The target is a DUF2141 domain-containing protein from Pseudomonadota.

Target sequence: MKRLAILAMLLIATYTQAGELKLELYGQGLAGSQIRVAVYSANAPEQFPRGEKFYRGTASEASSDRLIVLLPDLPSGRYAVAVYADNNRNGRLDRNFLGVPTEIYGFSNNARGRFGPPGFAEAAFELGDGTVAQSIHLK

Starting antibody Fv, with heavy (H:) and light (L:) chains each numbered sequentially: VH: QVQLVQSGAEVKKPGASVKVSCKAFGYTFTNYVLHWVRQAPGQGLEWVGWINPLSGKTRYAQKFQGRVTMTRDTSISTAYMELSRLRSDDTAVYYCARFLPVFNDSLVSWGQGTMVTVSS VL: DIQMTQSPSSVSASVGDRVTIACQASQYIVNSLNWYQQRPGKAPQLLIYAASYLASGVPSRFSGSGSGTDFTLTINSLQPEDFATYYCQQSYSDPFTFGGGTKLEIK

The predicted pose of the binder on its target:
């Protein structure tokens, strides 16, 4: 009886630990854009930010240069986030001839890469069973 | 598991219209742009256009401008492609495909295809 | 429109062979180049995106290289399931055009 109760409690604990991610997005050029968010988990860090196996994706219309995106029910763990403003709604981050993005974008922790997006470790943050905020400046 | 399920095969006469549907399962329909691609028998892939289901915005290849209309019904997670004034060279399999954004920019999930046959 | 020229149009090869397929864009597309595999009677499937990144579940015998205008798909040690038609596609700008395809046939 005690062994069954301990096992059941462990299973319940793993299923009930979930948190909320609050993204506070801002930047000149956000207004009038479709804002696209991709959330990657530490289970597959090599997927960040290009891979198709992200944990959650969203798209929202922004009416101002500030937007709050709430992402509930994320299991406790480590995550990294990529966001961008899709001005023409073609569903991509547009680039010029030199490969430089022409639309604003950002990553969790306001991480930056030298010649491209940052790695998962630079953008990673911990999410427990409460609300975690990430303030991301799209530029 | 992401799945795109298309409507069944169609046989049409020249001058008619056809409307192909594409129902999305396993993801939030409005979060991803959908593309339409066709393939004539024994031929390669030809891009037709895309629709953004959240905004309803569309873009069409110039070849189809004025003959194709892409729409969606977000309440049933379904996209539609209507092609009018059909000709025999519109005979093809028509695919819908989900576009994955953010440094990927590829068609990651494809419907099974809808054969449209235009014959007199 | 950006034109995508694919070569060869067909190739015959044996299981275990190494095959290389070329794709050339009519203008610079940076690395916005995808490769799709289409088996007979099936919908296309993504193999490679952004010129060199393998899609999920794609075996490591597939590789992509190139940037700018010249791109290559390489299949090392062909397997029976690899006999299919291969398409490149640019995703740099609308319209998102495809190459003409390369049919890989068993010898």
């Amino acid at each position: 009886m005690k062994r069954l109760a301990i096992l059941a409690m462990l299973l319940i604990a793993t299923y009930t630990q979930a948190g909320e991610l609050k993204l506070e997005l801002y930047g000149q050029g956000l207004a009038g854009s479709q804002i696209r968010v991709a959330v990657y988990s530490a289970n597959a860090p090599e997927q960040f930010p290009r891979g198709e196996k992200f944990y959650r994706g969203t798209a929202s219309e922004a009416s101002s240069d500030r937007l709050i995106v709430l992402l509930p029910d994320l299991p406790s763990g480590r995550y990294a986030v990529a966001v961008y403003a899709d001005n023409n709604r073609n569903g991509r981050l547009d680039r010029n001839f030199l490969g430089v993005p022409t639309e604003i974008y950002g990553f969790s922790n306001n991480a930056r890469g030298r010649f491209g997006p940052p790695g998962f470790a630079e953008a990673a943050f911990e999410l427990g069973d409460g609300t975690v905020a990430q303030s991301i400046h799209l530029k | 598991q992401v799945q795109l399920v298309q409507s069944g095969a169609e046989v049409k006469k020249p001058g008619a219209s056809v409307k192909v549907s594409c129902k999305a399962f396993g993801y939030t329909f409005t979060n991803y742009v959908l593309h339409w691609v066709r393939q004539a028998p024994g031929q390669g892939l030809e891009w037709v256009g895309w629709i953004n289901p959240l905004s309803g915005k569309t873009r069409y290849a110039q070849k189809f401008q004025g003959r194709v209309t892409m729409t969606r019904d977000t309440s049933i997670s379904t996209a539609y492609m209507e092609l009018s004034r059909l000709r025999s060279d519109d005979t093809a399999v028509y695919y819908c495909a989900r576009f994955l954004p953010v440094f990927n920019d590829s068609l990651v999930s494809w419907g099974q295809g809808t054969m449209v046959t235009v014959s007199s | 429109d950006i034109q995508m020229t694919q070569s060869p149009s067909s190739v015959s090869a044996s299981v275990g062979d190494r095959v290389t397929i070329a794709c050339q864009a009519s203008q610079y597309i940076v690395n916005s180049l995808n490769w799709y595999q289409q088996r007979p009677g099936k919908a296309p499937q993504l193999l490679i995106y952004a010129a060199s990144y393998l899609a999920s579940g794609v075996p490591s015998r597939f590789s992509g290289s190139g940037s700018g205008t010249d791109f290559t798909l390489t299949i090392n040690s062909l397997q029976p399931e690899d006999f299919a038609t291969y398409y490149c596609q640019q995703s740099y700008s609308d319209p998102f055009t495809f190459g003409g395809g390369t049919k890989l046939e068993i010898k």

None of these binders has been made or assayed, so every structure and outcome below is a prediction.

## Design 1: H:Leu54 and L:Tyr49

Swapping H: leucine 54 to phenylalanine and L: tyrosine 49 to arginine gives a design that ranks lower than the start. In the starting model, H:Leu54 in CDR-H2 lies against target Gln34, Ala59, Ser60 and Glu61, while the framework residue L:Tyr49 rests on target Arg50.

The variant cannot be placed reliably on the target, so its contacts are unknown. A rigid ring may fit poorly where the leucine sat, and an arginine beside target Arg50 may be repelled, but either swap could be responsible. The start remains the current lead.

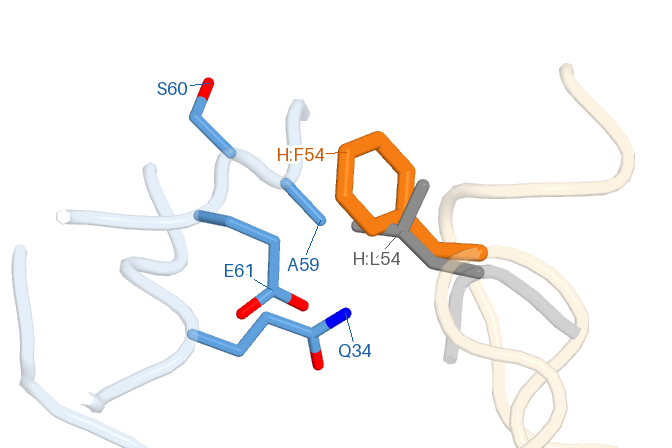
H: leucine 54 to phenylalanine, with the old side chain in gray, the new one in orange, and target Gln34, Ala59, Ser60 and Glu61 in blue. Here and below, any dashes link polar atoms that lie close in one sampled model; the text follows the consensus of the predictions, so the two can differ.

## Design 2: H:Val102 and H:Phe103

With H: valine 102 to isoleucine and H: phenylalanine 103 to isoleucine, both in CDR-H3, predicted binding is far weaker. In the current lead, H:Val102 touches target Tyr84, and the H:Phe103 ring sits among target Pro49, Arg50, Leu93, Arg95 and Phe107.

No trustworthy model of the complex emerges after the swaps. A shorter, branched isoleucine plausibly cannot fill the space the ring occupied, although the change at H:102 may contribute. Both swaps are dropped.

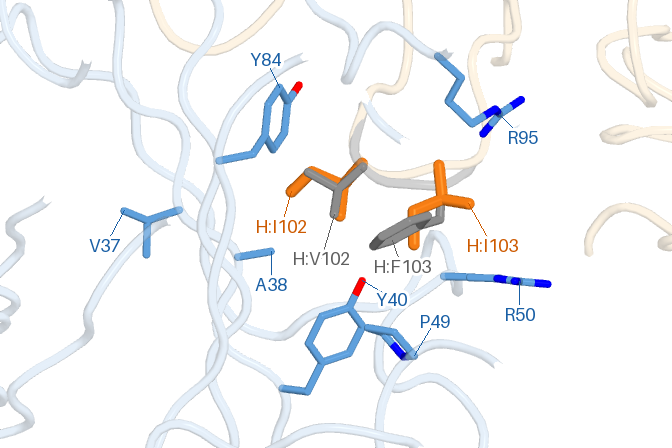
H: valine 102 to isoleucine and H: phenylalanine 103 to isoleucine, with target Val37, Ala38, Tyr40, Pro49, Arg50, Tyr84 and Arg95.

## Design 3: H:Tyr32 and L:Tyr28

This design combines H: tyrosine 32 to glutamine with L: tyrosine 28 to tryptophan and ranks about level with the current lead. In CDR-H1, the tyrosine leans on target Phe54, whereas glutamine only grazes that ring and target Arg36. In CDR-L1, tryptophan keeps the contact with target Phe97 and adds a hydrogen bond to its backbone.

A small loss may offset a small gain, or neither swap may matter much. Neither is kept.

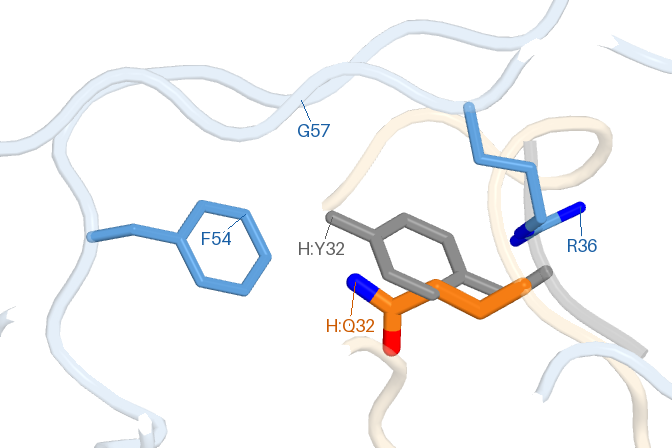
H: tyrosine 32 to glutamine, with target Arg36, Phe54 and Gly57.

## Design 4: H:Leu100

A single CDR-H3 swap, H: leucine 100 to glycine, outperforms the current lead in silico by a wide margin. The leucine lies against target Glu52 and Phe54, while the glycine makes no lasting contact of its own.

The gains appear elsewhere. H:Val102 reaches target Ala82, H:Asp105 settles against target Arg92, and L:Tyr92 hydrogen-bonds to the backbone of target Arg95, although H:Pro101 loses contact with target Tyr84. Removing bulk, or allowing backbone angles that suit glycine, probably lets the loop seat better. This design becomes the current lead.

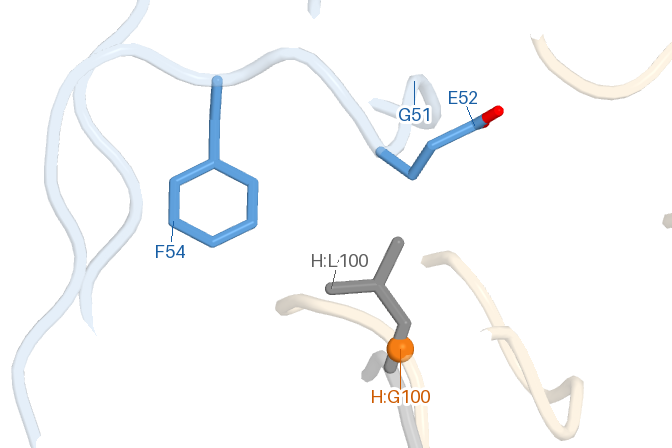
H: leucine 100 to glycine, with target Gly51, Glu52 and Phe54.

## Design 5: H:Asn52

Changing H: asparagine 52 to leucine sends the design far down the ranking. The CDR-H2 asparagine hydrogen-bonds to target Gln34 and to the backbone of target Arg89, and also rests against that arginine.

With leucine, the binding arrangement is too uncertain to read. Its side chain is similar in size but cannot form hydrogen bonds, so the likely cost is leaving those polar partners unsatisfied. The asparagine stays.

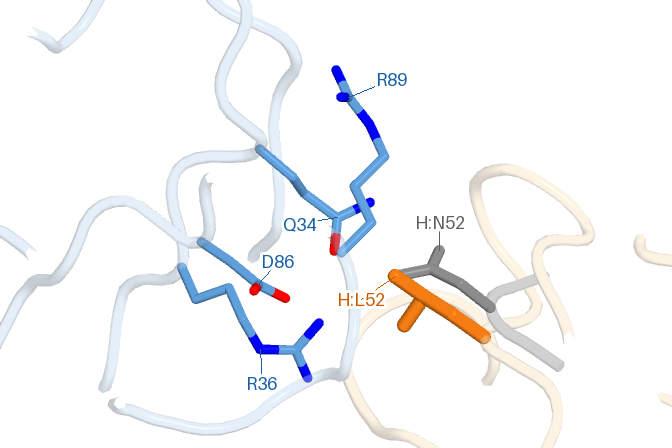
H: asparagine 52 to leucine, with target Gln34, Arg36, Asp86 and Arg89.

## Design 6: H:Tyr32 and L:Ser56

Predicted binding is essentially unchanged by H: tyrosine 32 to phenylalanine together with L: serine 56 to leucine. Phenylalanine meets target Phe54 as tyrosine does, which suggests that the hydroxyl is dispensable.

In CDR-L2, L:Ser56 makes a backbone hydrogen bond to target Glu52 and touches target Lys53, while leucine merely brushes target Gln47 and Lys53. Elsewhere, H:Asn31 gains packing against target Gly57. These shifts bring no net benefit, and the current lead stands.

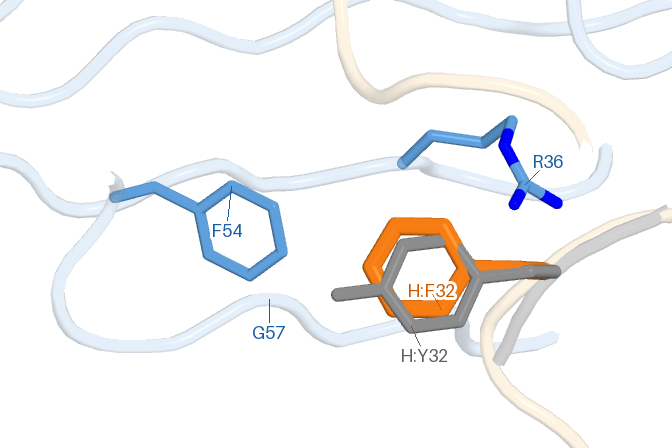
H: tyrosine 32 to phenylalanine, with target Arg36, Phe54 and Gly57.

## Design 7: H:Lys57 and H:Val102

The pairing of H: lysine 57 to tyrosine and H: valine 102 to methionine performs on a par with the current lead in silico. Tyrosine preserves the lysine's contact with target Arg89 but gives up its hydrogen bond to the backbone of target Asn88.

Methionine keeps the valine's contacts with target Ala82 and Tyr84, and trades target Val37 and Ala38 for Leu93, Tyr105 and Phe107. L:Tyr92 loses its bond to the backbone of target Arg95. This largely hydrophobic patch seems able to accommodate a longer, flexible side chain, but neither swap is carried forward.

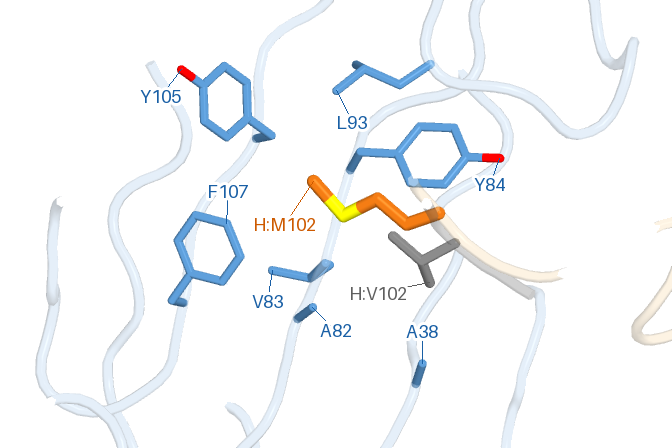
H: valine 102 to methionine, with target Ala38, Ala82, Val83, Tyr84, Leu93, Tyr105 and Phe107.

## Design 8: H:Phe103 and L:Val30

Carrying H: phenylalanine 103 to methionine and L: valine 30 to tyrosine, this design underperforms heavily in silico. Methionine still reaches target Pro49, Arg50, Leu93 and Phe107, but lacks the ring's contacts with target Ala82 and Tyr105.

In CDR-L1, valine touches target Arg95 and Gly99, whereas tyrosine touches Leu98 and Gly99. Both L:Asn31 and L:Ser32 lose their hydrogen bonds to target Arg95. Poorer filling around H:103 would agree with design 2, but the disturbed light-chain loop is also a credible cause. The swaps are discarded.

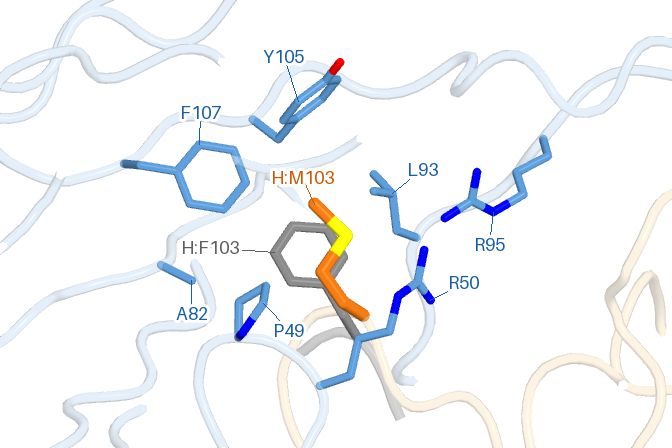
H: phenylalanine 103 to methionine, with target Pro49, Arg50, Ala82, Leu93, Arg95, Tyr105 and Phe107.

## Design 9: L:Ser32

The ranking hardly moves with L: serine 32 to threonine. The CDR-L1 serine hydrogen-bonds to target Arg95, while threonine holds no consistent contact despite also having a hydroxyl. That bond alone appears to contribute little. The current lead keeps its serine.

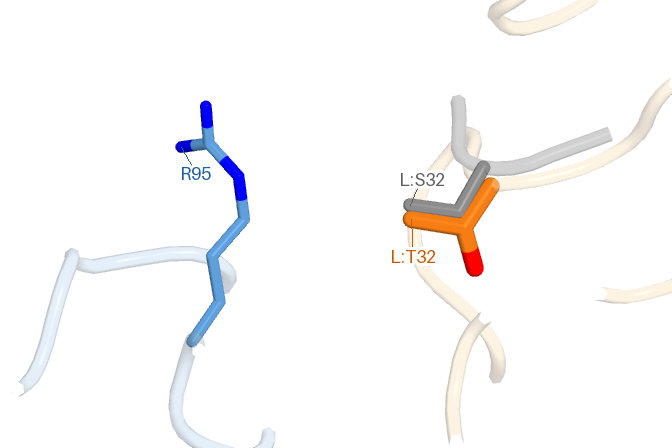
L: serine 32 to threonine, with target Arg95.

## Design 10: L:Phe96

Predicted binding is weaker after L: phenylalanine 96 to tryptophan in CDR-L3. Phenylalanine sits against target Arg92, but the larger ring makes only glancing contact with it. L:Ser32 also loses its hydrogen bond to target Arg95, and L:Tyr92 loses its bond to that residue's backbone.

The extra bulk probably shifts the nearby light-chain loops out of their best fit. The swap is not kept.

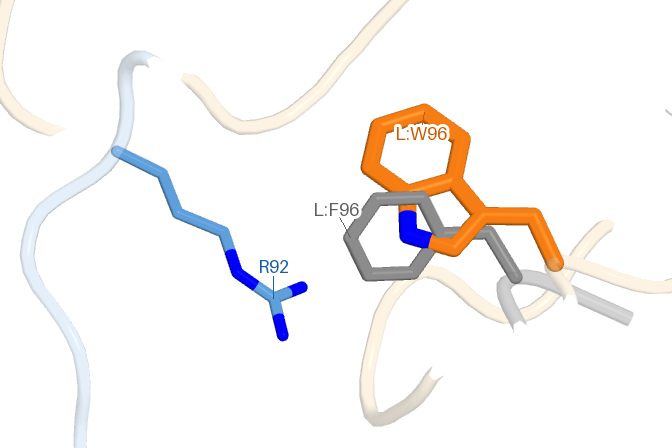
L: phenylalanine 96 to tryptophan, with target Arg92.

## Design 11: H:Asn52

With H: asparagine 52 to threonine, the design ranks far lower than the current lead. The asparagine bonds to target Gln34 and the Arg89 backbone, and the variant yields no dependable structure for comparison.

Threonine can form hydrogen bonds, so polarity alone is evidently insufficient. Taken with the leucine result, this suggests that the site needs the reach and geometry of asparagine's amide, which both donates and accepts hydrogen bonds. H:Asn52 is retained.

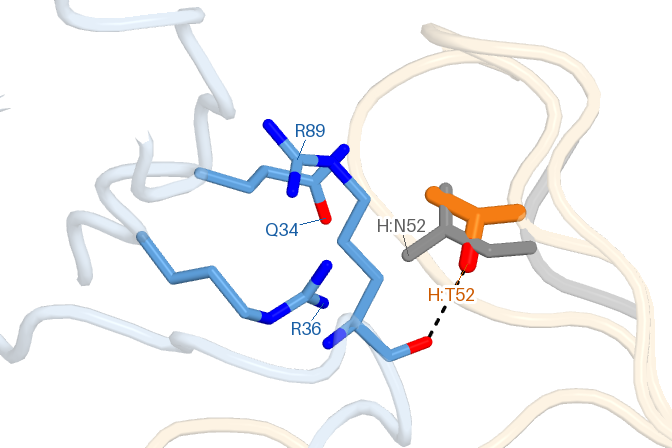
H: asparagine 52 to threonine, with target Gln34, Arg36 and Arg89.

## Design 12: L:Asn31

Swapping L: asparagine 31 to aspartate makes predicted binding stronger. The neutral CDR-L1 amide hydrogen-bonds to target Arg95, while the carboxylate forms salt bridges with both target Arg50 and Arg95. L:Asp94 also gains a salt bridge to target Arg92, although H:Val33 loses contact with target Gly91 and L:Tyr92 loses its backbone bond to Arg92.

The likely benefit is a negative charge between two arginines with almost no change in shape. This design, which also carries H:Gly100, becomes the current lead.

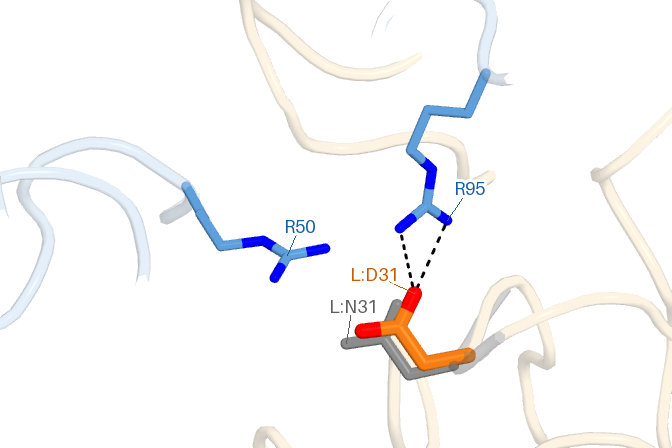
L: asparagine 31 to aspartate, with target Arg50 and Arg95.

## Design 13: H:Lys57 and H:Asp105

Together, H: lysine 57 to threonine and H: aspartate 105 to phenylalanine greatly underperform the current lead in silico. Threonine keeps contact with target Arg89 but loses the bond to the target Asn88 backbone. In CDR-H3, aspartate touches target Arg92, and phenylalanine spreads across target Gly91, Arg92 and Leu93.

The rest of that loop suffers: H:Phe99 leaves target Arg92, H:Val102 leaves target Arg36, and H:Phe103 loses its backbone bond to target Arg50. Design 7 tolerates losing the Asn88 bond, so suspicion falls on added bulk and lost charge at H:105, though that swap is not isolated. Neither is adopted.

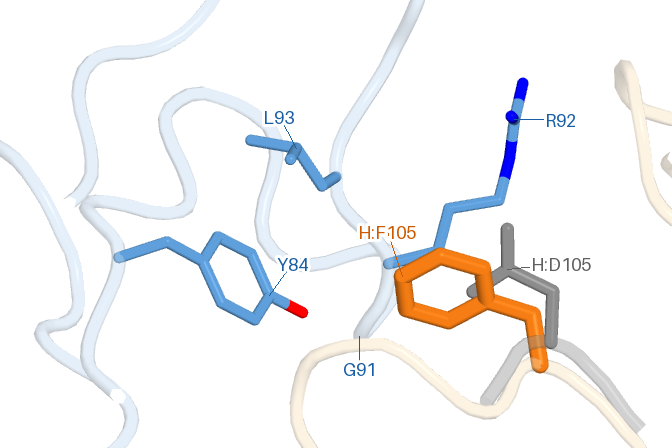
H: aspartate 105 to phenylalanine, with target Tyr84, Gly91, Arg92 and Leu93.

## Design 14: H:Ser55 and H:Phe99

The design with H: serine 55 to aspartate and H: phenylalanine 99 to leucine ranks higher than the current lead. In CDR-H2, serine only skims target Gln34, Glu61 and Arg89. Aspartate hydrogen-bonds to Gln34 and forms a salt bridge with Arg89, despite sitting near the like charge of Glu61.

In CDR-H3, leucine covers target Gly91 and Arg92 as phenylalanine does. L:Tyr49 gains contact with target Gly51, while H:Asn52 loses its packing against target Arg89 but keeps its hydrogen bonds. The new polar contacts offer a plausible explanation, although the leucine's share cannot be separated. Both swaps are kept.

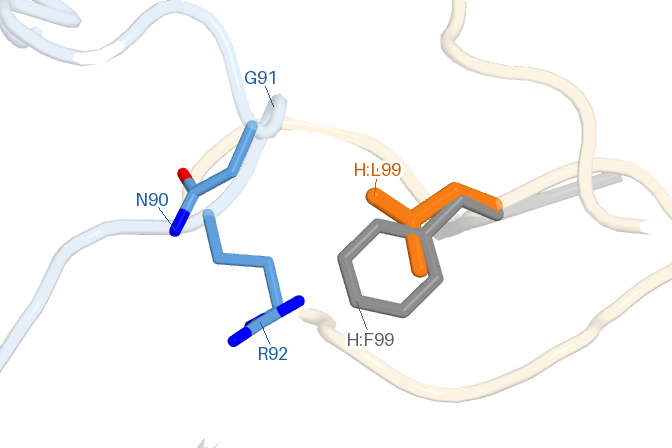
H: phenylalanine 99 to leucine, with target Asn90, Gly91 and Arg92.

## What the predictions favor

Design 14 is the best overall, ranking far above the start with a confidently modelled interface. It carries H: leucine 100 to glycine, L: asparagine 31 to aspartate, H: serine 55 to aspartate and H: phenylalanine 99 to leucine.

Final sequence: VH: QVQLVQSGAEVKKPGASVKVSCKAFGYTFTNYVLHWVRQAPGQGLEWVGWINPLDGKTRYAQKFQGRVTMTRDTSISTAYMELSRLRSDDTAVYYCARLGPVFNDSLVSWGQGTMVTVSS VL: DIQMTQSPSSVSASVGDRVTIACQASQYIVDSLNWYQQRPGKAPQLLIYAASYLASGVPSRFSGSGSGTDFTLTINSLQPEDFATYYCQQSYSDPFTFGGGTKLEIK

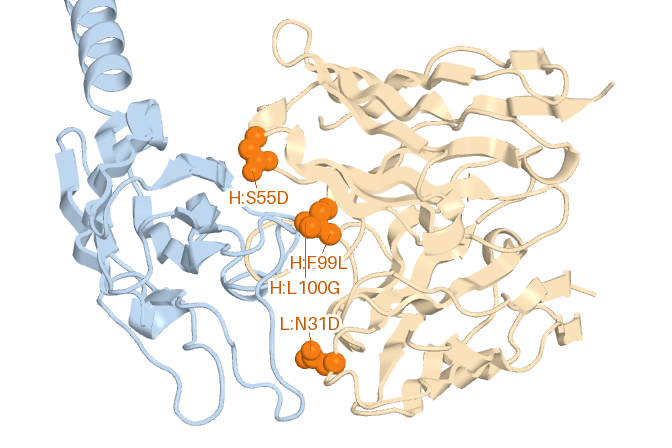
The whole final complex, with the target in pale blue, the binder in pale orange and the side chains that differ from the start as orange spheres.

The predictions favor a CDR-H3 with glycine at H:100 and a hydrophobic tip against target Ala82, Tyr84, Leu93 and Phe107. Valine suits H:102, where methionine also appears tolerable. Phenylalanine is preferred at H:103, although its replacements come only from paired swaps.

Around that core, they favor acidic side chains facing the target's arginines: L:Asp31 with Arg50 and Arg95, H:Asp55 with Arg89, and L:Asp94 and H:Asp105 by Arg92. Asparagine is strongly preferred at H:52, linking target Gln34 and the Arg89 backbone. H:32, L:28, L:32 and L:56 look more forgiving.

The models argue against leucine or threonine at H:52, leucine at H:100 and tryptophan at L:96. More tentatively, they advise against placing a positive charge beside target Arg50, removing the ring at H:103, or replacing H:Asp105 with a bulky aromatic.